The target is a TetR family transcriptional regulator C-terminal domain-containing protein from Streptomyces anulatus.

Target sequence: MRDSVPRRAFLGRTVDNPRLAQAHAETGRLIRSMLATAVHNGKECGEVPDDTDQDLAALELHSLAEGLALQLGSDPDAATSRTALALVSARVQAVFPGRCRQYE

Starting nanobody, numbered sequentially along the chain: QVQLVETGGGLVQAGGSLRLSCVASGGTFSLGRMGWFRQAPGKERDFVAGISWSGSSTYYQDSVKGRFTISRDNAKNTVYLQMNSLKPEDTAVYYCKADVLSRNPFLPPDEVWGRGTLVTVSS

This is the structural model for those sequences.
Amino acid sequence: MRDSVPRRAFLGRTVDNPRLAQAHAETGRLIRSMLATAVHNGKECGEVPDDTDQDLAALELHSLAEGLALQLGSDPDAATSRTALALVSARVQAVFPGRCRQYE
Amino acid sequence: QVQLVETGGGLVQAGGSLRLSCVASGGTFSLGRMGWFRQAPGKERDFVAGISWSGSSTYYQDSVKGRFTISRDNAKNTVYLQMNSLKPEDTAVYYCKADVLSRNPFLPPDEVWGRGTLVTVSS
Repeated sequence: MRDSVPRRAFLGRTVDNPRLAQAHAETGRLIRSMLATAVHNGKECGEVPDDTDQDLAALELHSLAEGLALQLGSDPDAATSRTALALVSARVQAVFPGRCRQYE
Repeated sequence: QVQLVETGGGLVQAGGSLRLSCVASGGTFSLGRMGWFRQAPGKERDFVAGISWSGSSTYYQDSVKGRFTISRDNAKNTVYLQMNSLKPEDTAVYYCKADVLSRNPFLPPDEVWGRGTLVTVSS
């Protein structure tokens, strides 16, 4: 089984329902593809260092956002919206330390 | 709608020099990486040199390293290829390539090619 099985209580019923699990995975791949493209474009215009691993950066940003969304929804004492935004903003600035003029 | 136009090709004797220019035009656009490729008669198009938007990273095919220099002037949307110590095997049509960034940062850039300029190096 590969596994499939339970490793994902944090997503509620998504991991117990194969169609929801597949849809969640497909959406995640799309989001990471879009983030990786943004990192690639940052390398094209000089905002992002040329040696940045764009797929790893996309995974990091996507995972942070999903983890914060989960904590905001299921444990409001763990994080506030302000704290979550500050964390996301800090990581976005670390991945994109410069600026592309086209996007300002 | 972005167009690339190469100039500077021609006939030169072995050991000579040429400077190619490629100007991008056609409305509002933002360029990323640019480069030069060449195609000799009967062969596939080969990479020659590339340059990042800032100019800080340059890349060369091994056979031209030390003889060719790529540079760019972003105020003029122009990339240059200075070709020194030319050899008959450098004879080819030289093509300019540019990546044109989308206004949407989540879309990949478009690749745009010029029409080419012929360089002939005689013995």

All structures and binding outcomes here come from prediction, and none from measurement.

The first variant carries Gly32Ala in the binder's CDR1, where the glycine only grazes target Glu44. It ranks worse than the starting design, which remains the current lead. No reliable binding pose emerges, so contacts cannot explain the result, though there may be little room here for even a methyl group.

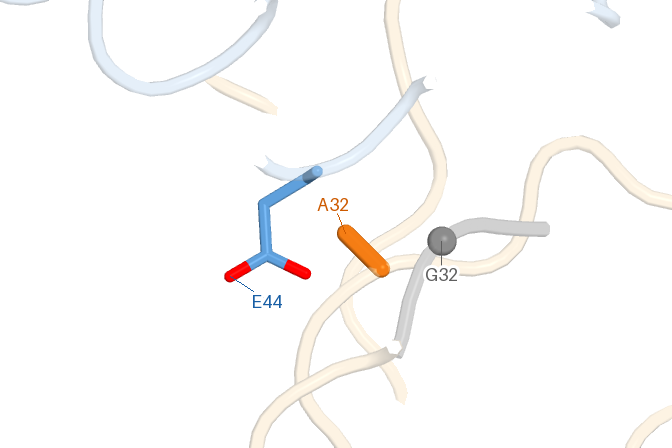
Gly32Ala beside target Glu44, with the old side chain in gray, the new one in orange and target residues in blue. Each close-up shows one of several predicted models, with close polar atoms joined by dashes; the description keeps to bonds found in a majority of the models.

Pro105Arg replaces a CDR3 proline that rests against target Tyr103 and hydrogen-bonds through its backbone to target Asn41. The variant comes out ahead in the prediction and becomes the current lead. Arginine keeps both contacts and adds, on the target, packing against Ala38, a salt bridge to Glu47 and a hydrogen bond to the Tyr103 backbone. Its long stem and charged tip probably let it serve nonpolar and polar partners at once.

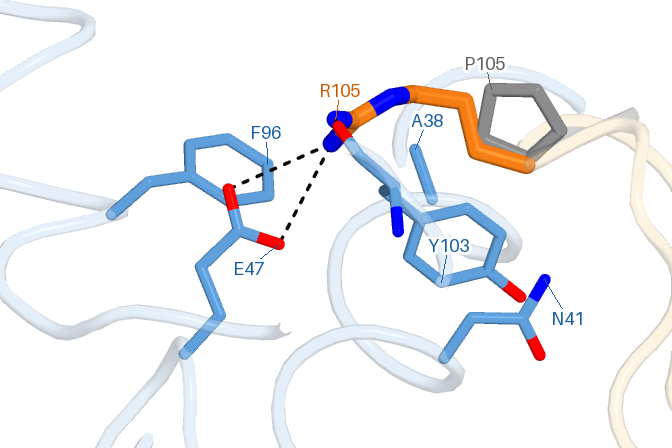
Pro105Arg with target Ala38, Asn41, Glu47, Phe96 and Tyr103.

Asp99Asn alters a CDR3 aspartate that lies against target Glu44, placing two negative charges close together. The replacement is predicted to be helpful and is carried forward. Asparagine keeps the packing and hydrogen-bonds to Glu44, which also gains a salt bridge from binder Arg33. The likely reason is that an amide of nearly the same shape turns a repulsion into an attraction.

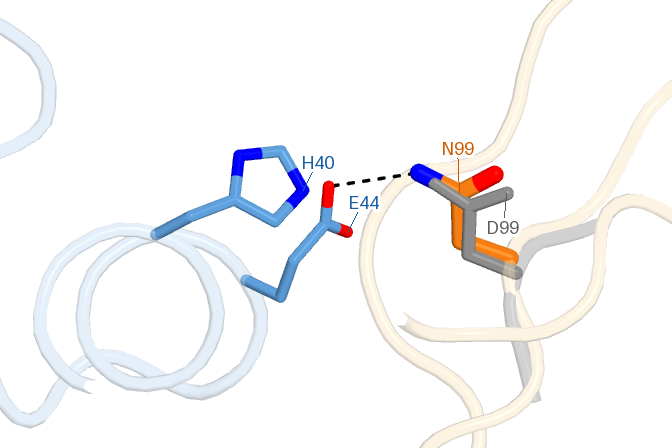
Asp99Asn with target His40 and Glu44.

In CDR1, Ser30Arg lengthens a residue that sits against Gln102, in a loop near the target's C-terminus. This variant is superior by the score and takes over as the current lead. Arginine still lies against Gln102 and now hydrogen-bonds to its backbone. Binder Leu31 and Trp53 gain backbone hydrogen bonds to target Gln102 and Glu44, respectively, while binder Ser102 loses one to Gln102. The longer reach appears to anchor CDR1 on the target loop.

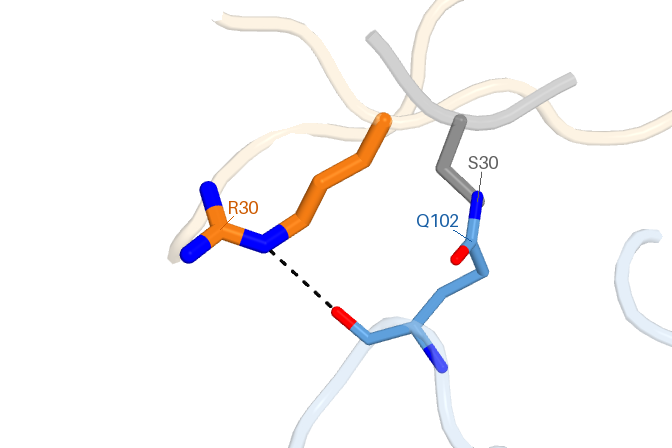
Ser30Arg with target Gln102.

Leu107Val shortens a CDR3 residue whose backbone hydrogen-bonds to target Asn41. The replacement is predicted to be harmless but brings no gain, and it is not kept. Valine makes the same bond, as expected for a contact that needs no particular side chain. The salt bridge from binder Arg105 to target Glu47, absent in the current lead, reappears without improving the ranking.

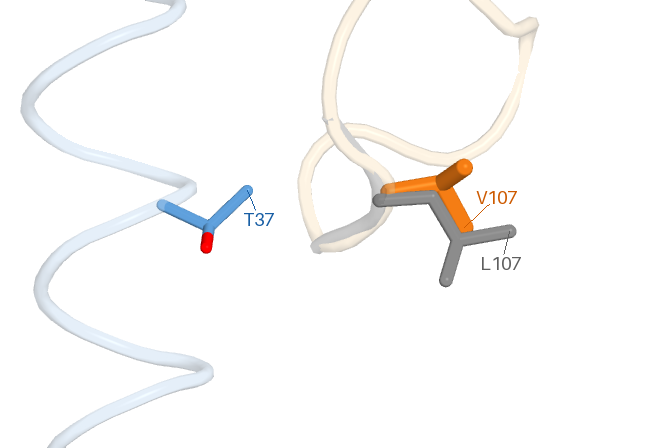
Leu107Val with target Thr37.

Arg105Lys exchanges one positive residue for another where the arginine contacts target Tyr103 and, through its backbone, target Asn41. The variant ranks far worse. Lysine keeps the Asn41 bond and forms a salt bridge with target Glu47, but no longer packs against Tyr103. The binder shifts, and its Arg30 and Leu31 lose their hydrogen bonds to target Gln102. Positive charge alone seems insufficient, and contact with Tyr103 may matter more.

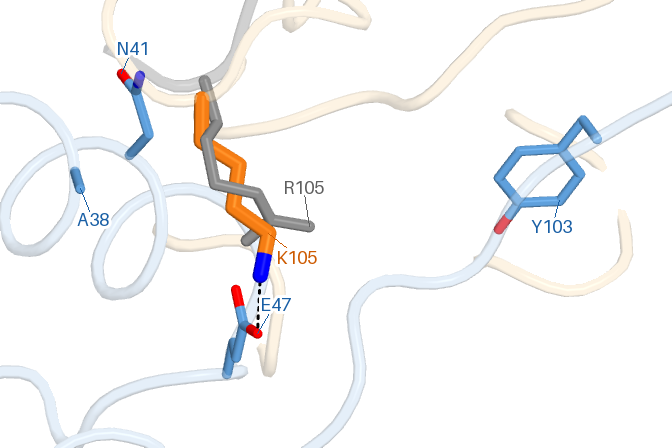
Arg105Lys with target Ala38, Asn41, Glu47 and Tyr103.

Gly32Asn puts a polar side chain on the CDR1 glycine that skims target Glu44. It comes out far behind in the prediction. Asparagine packs against Glu44 and hydrogen-bonds to target Gln102, but binder Leu31 loses its own bond to Gln102, and binder Arg33 loses its salt bridge to Glu44. Accommodating a side chain here apparently costs the neighbors more than the new contacts return.

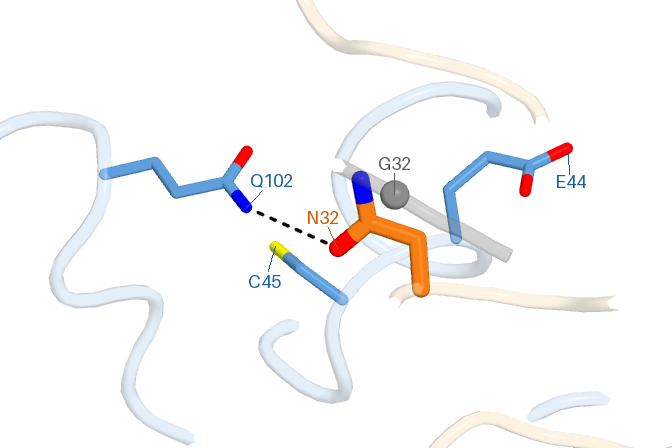
Gly32Asn with target Glu44, Cys45 and Gln102.

Phe106Trp enlarges the CDR3 aromatic that lies on Met34 and Ala38 of the target helix. By the score, the variant is far inferior. Tryptophan keeps both contacts and also reaches target Leu35, while the salt bridge between binder Arg33 and target Glu44 disappears. The local contacts do not explain so large a decline, although the bigger ring may disturb how the rest of the binder sits.

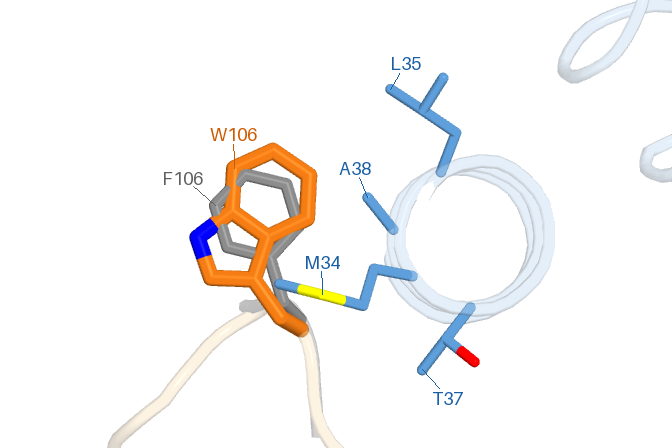
Phe106Trp with target Met34, Leu35, Thr37 and Ala38.

Further along CDR3, Pro109Ile replaces a proline that leans on target His40. The variant ranks about level with the current lead, which is retained. Isoleucine contacts target Glu44 instead, and binder Leu101 picks up a contact with target Asn41. This looks like an even trade of one packing partner for another.

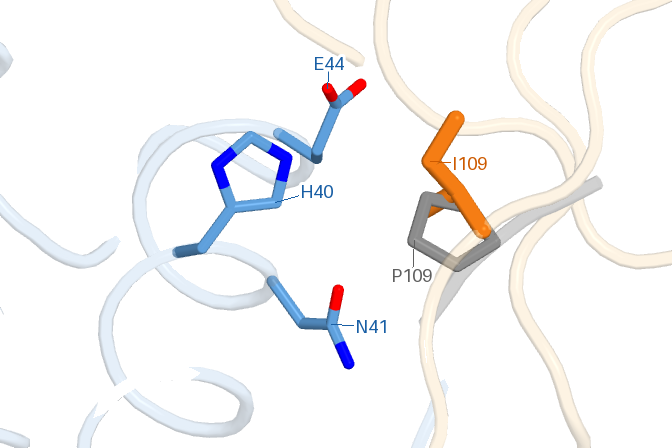
Pro109Ile with target His40, Asn41 and Glu44.

Pro108Phe introduces an aromatic ring at a CDR3 position with only slight contact to target Thr37. The replacement is predicted to be very harmful. The complex cannot be placed with confidence, leaving no new contacts to interpret. Proline may be needed to hold the loop's shape, or the ring may simply not fit.

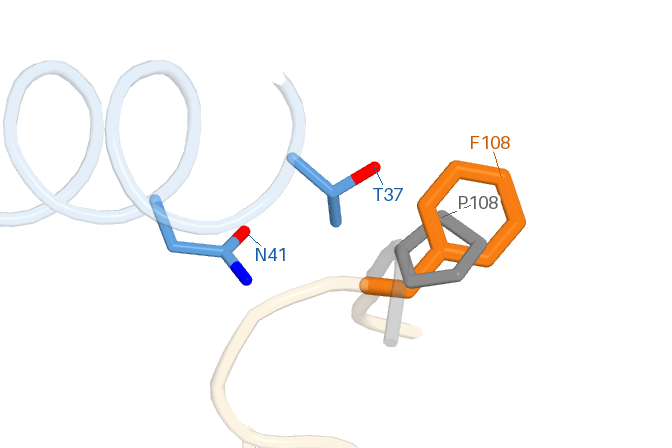
Pro108Phe, laid onto the earlier design's pose, with target Thr37 and Asn41.

Leu101Asn makes a polar residue of the CDR3 leucine that nestles against target Glu44, Gln102 and Tyr103. The variant falls far behind in the prediction and yields no dependable pose. Leucine spans the target's helix and C-terminal loop, and a shorter, polar side chain probably cannot supply the same nonpolar packing.

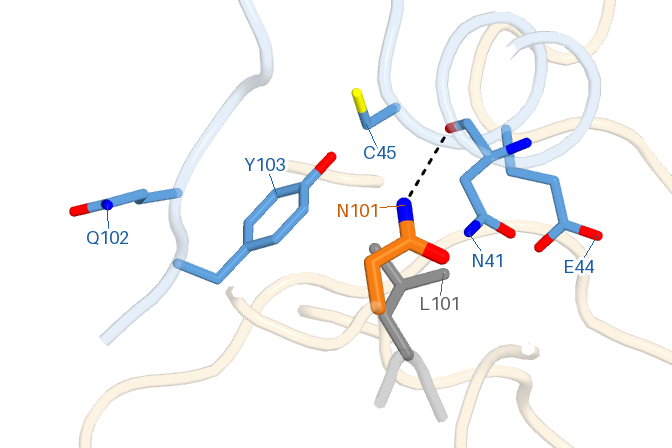
Leu101Asn with target Asn41, Glu44, Cys45, Gln102 and Tyr103.

Arg33Glu reverses a charge in CDR1. The arginine packs against target Lys43 and Glu44, forms salt bridges with target Glu44 and Asp50, and hydrogen-bonds to Glu44 through its backbone. This variant ranks far worse than the current lead. Of those contacts only the backbone bond survives, and the new carboxylate sits close to that of Glu44. Trading two salt bridges for a repulsion is the likely cause.

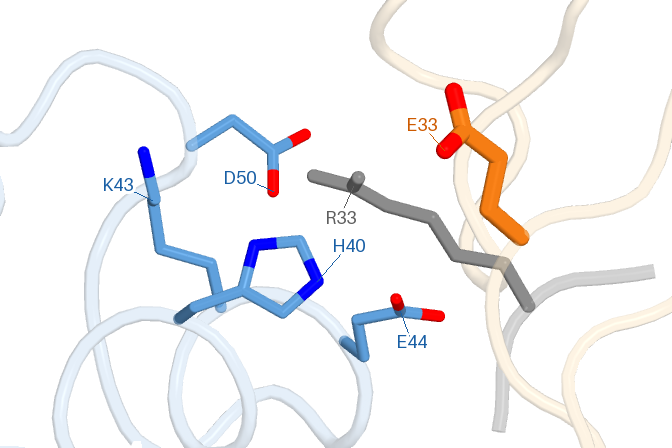
Arg33Glu with target His40, Lys43, Glu44 and Asp50.

Leu101Pro substitutes a compact, rigid ring for the leucine that contacts target Glu44, Gln102 and Tyr103. It is far inferior by the score. Proline retains only the Glu44 contact, the binder moves, and its Arg30 and Leu31 lose their hold on Gln102. Together with the asparagine variant, this suggests that the position needs both nonpolar character and enough length to reach the target loop.

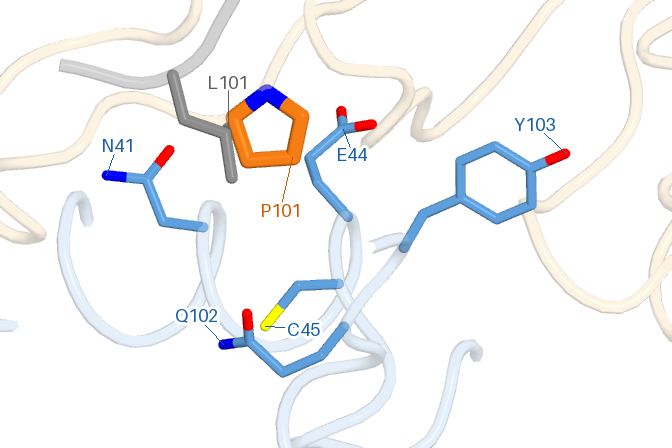
Leu101Pro with target Asn41, Glu44, Cys45, Gln102 and Tyr103.

Arg30Asn shortens the CDR1 residue that lies against target Gln102 and hydrogen-bonds to its backbone. The replacement is predicted to be harmful. Asparagine still hydrogen-bonds to Gln102, but the packing and the bond to its backbone are gone. Binder Leu31 switches to target Arg101, and binder Arg33 loses its salt bridge to target Asp50. Like serine, asparagine seems too short to anchor the loop as arginine does.

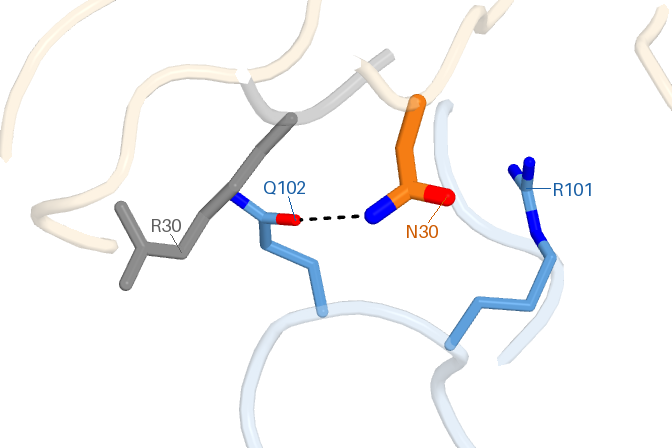
Arg30Asn with target Arg101 and Gln102.

Gly32Asp places an acidic side chain at the glycine that lightly touches target Glu44. The variant ranks far worse, and no credible pose is obtained. Repulsion from Glu44 may contribute, but neutral alanine and asparagine also rank below glycine. A shared explanation is that the position needs glycine's small size or backbone freedom.

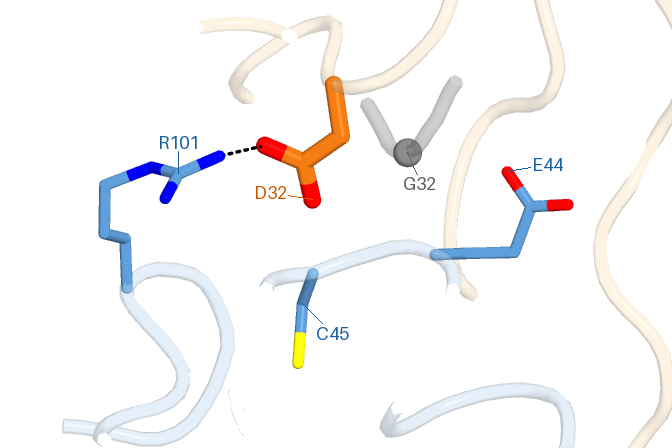
Gly32Asp with target Glu44, Cys45 and Arg101.

In CDR2, Ser56Arg replaces a serine that hydrogen-bonds to the backbone of target Gly46. The prediction puts the variant about even with the current lead, and it is not adopted. Arginine loses the bond and makes only glancing contact with Gly46. The bond therefore seems to contribute little, and the position probably has room for a large side chain.

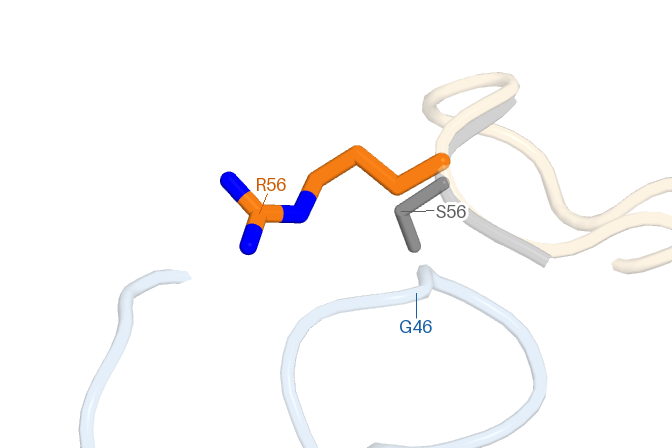
Ser56Arg with target Gly46.

Arg105Pro restores the starting residue in place of the arginine that contacts target Asn41 and Tyr103. The variant comes out behind in the prediction. Proline makes the same backbone bond to Asn41 and also rests on Tyr103, so these contacts do not explain the difference. The result does agree with the earlier gain from arginine, and retained Tyr103 packing may be why proline costs less than lysine.

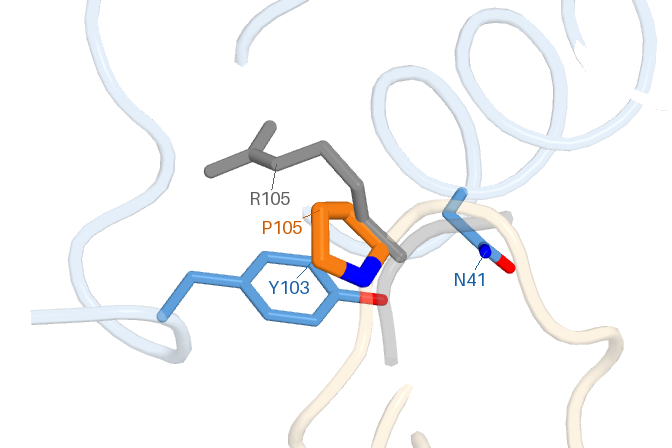
Arg105Pro with target Asn41 and Tyr103.

Asn99Leu removes the CDR3 amide that packs against and hydrogen-bonds to target Glu44. The replacement is predicted to be strongly harmful. Leucine keeps the packing but cannot form the bond. Binder Arg33 also loses its salt bridge to target Asp50, and binder Arg30 its bond to the target Gln102 backbone. Avoiding negative charge is apparently not enough, as Glu44 seems to need a hydrogen-bond donor here.

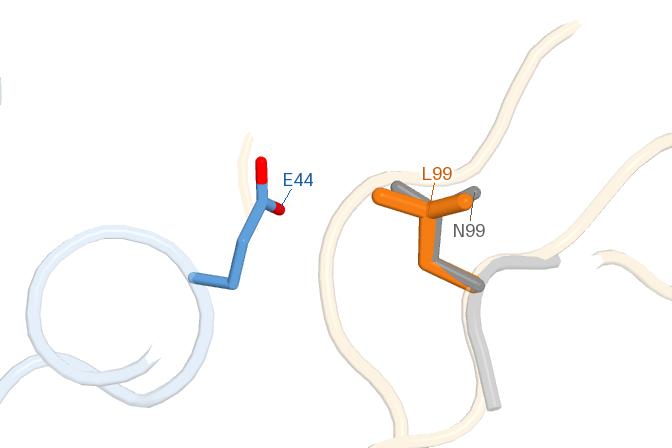
Asn99Leu with target Glu44.

Ser52Lys adds length and positive charge to a CDR2 serine that brushes target Lys43, Glu44, Cys45 and Gly46. The score rates the variant far inferior. Lysine hydrogen-bonds to the Lys43 backbone and forms a salt bridge with target Asp50. However, binder Arg33 loses its own bridge to Asp50, and binder Ser54 loses its backbone-to-backbone bond with Cys45. The lysine probably competes with Arg33 and crowds a closely fitted spot.

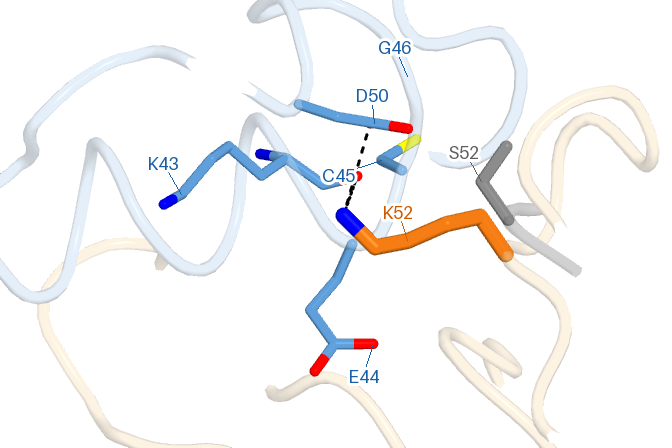
Ser52Lys with target Lys43, Glu44, Cys45, Gly46 and Asp50.

The best design overall carries Ser30Arg, Asp99Asn and Pro105Arg. It ranks far better than the starting nanobody, and its predicted interface is moderately confident.

Final sequence: QVQLVETGGGLVQAGGSLRLSCVASGGTFRLGRMGWFRQAPGKERDFVAGISWSGSSTYYQDSVKGRFTISRDNAKNTVYLQMNSLKPEDTAVYYCKANVLSRNRFLPPDEVWGRGTLVTVSS

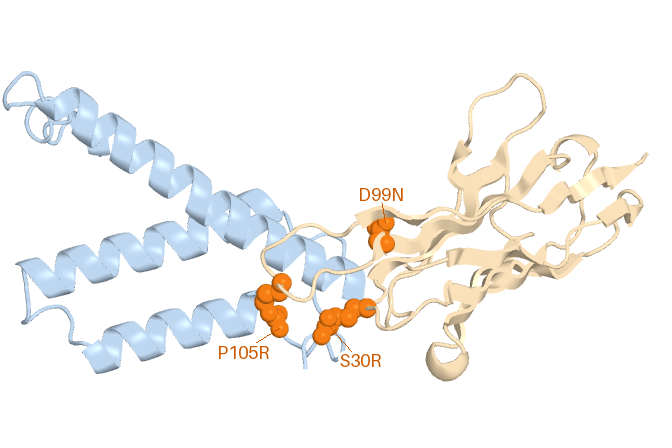
The final complex, with the target in pale blue, the binder in pale orange and the side chains that differ from the start as orange spheres.

The predictions favor a binder that meets the target's acidic patch with positive charge and a hydrogen-bond donor: Arg33 bridges target Glu44 and Asp50, while Asn99 bonds to Glu44. At the target's Gln102 and Tyr103, they favor side chains with reach, namely arginine at binder positions 30 and 105 and nonpolar leucine at 101. Binder Phe106 covers target Met34 and Ala38, where phenylalanine is preferred to tryptophan. Binder Trp53 and Ser54 add backbone bonds to target Glu44 and Cys45, though neither was varied.

The modelled interface also favors keeping glycine at binder position 32, a small residue at 52 and proline at 108, while positions 56, 107 and 109 each tolerate the one replacement tried. The changes to avoid are negative charge near target Glu44, a nonpolar residue at binder position 99, lysine at 105, and added bulk that gains a local contact while displacing those of its neighbors.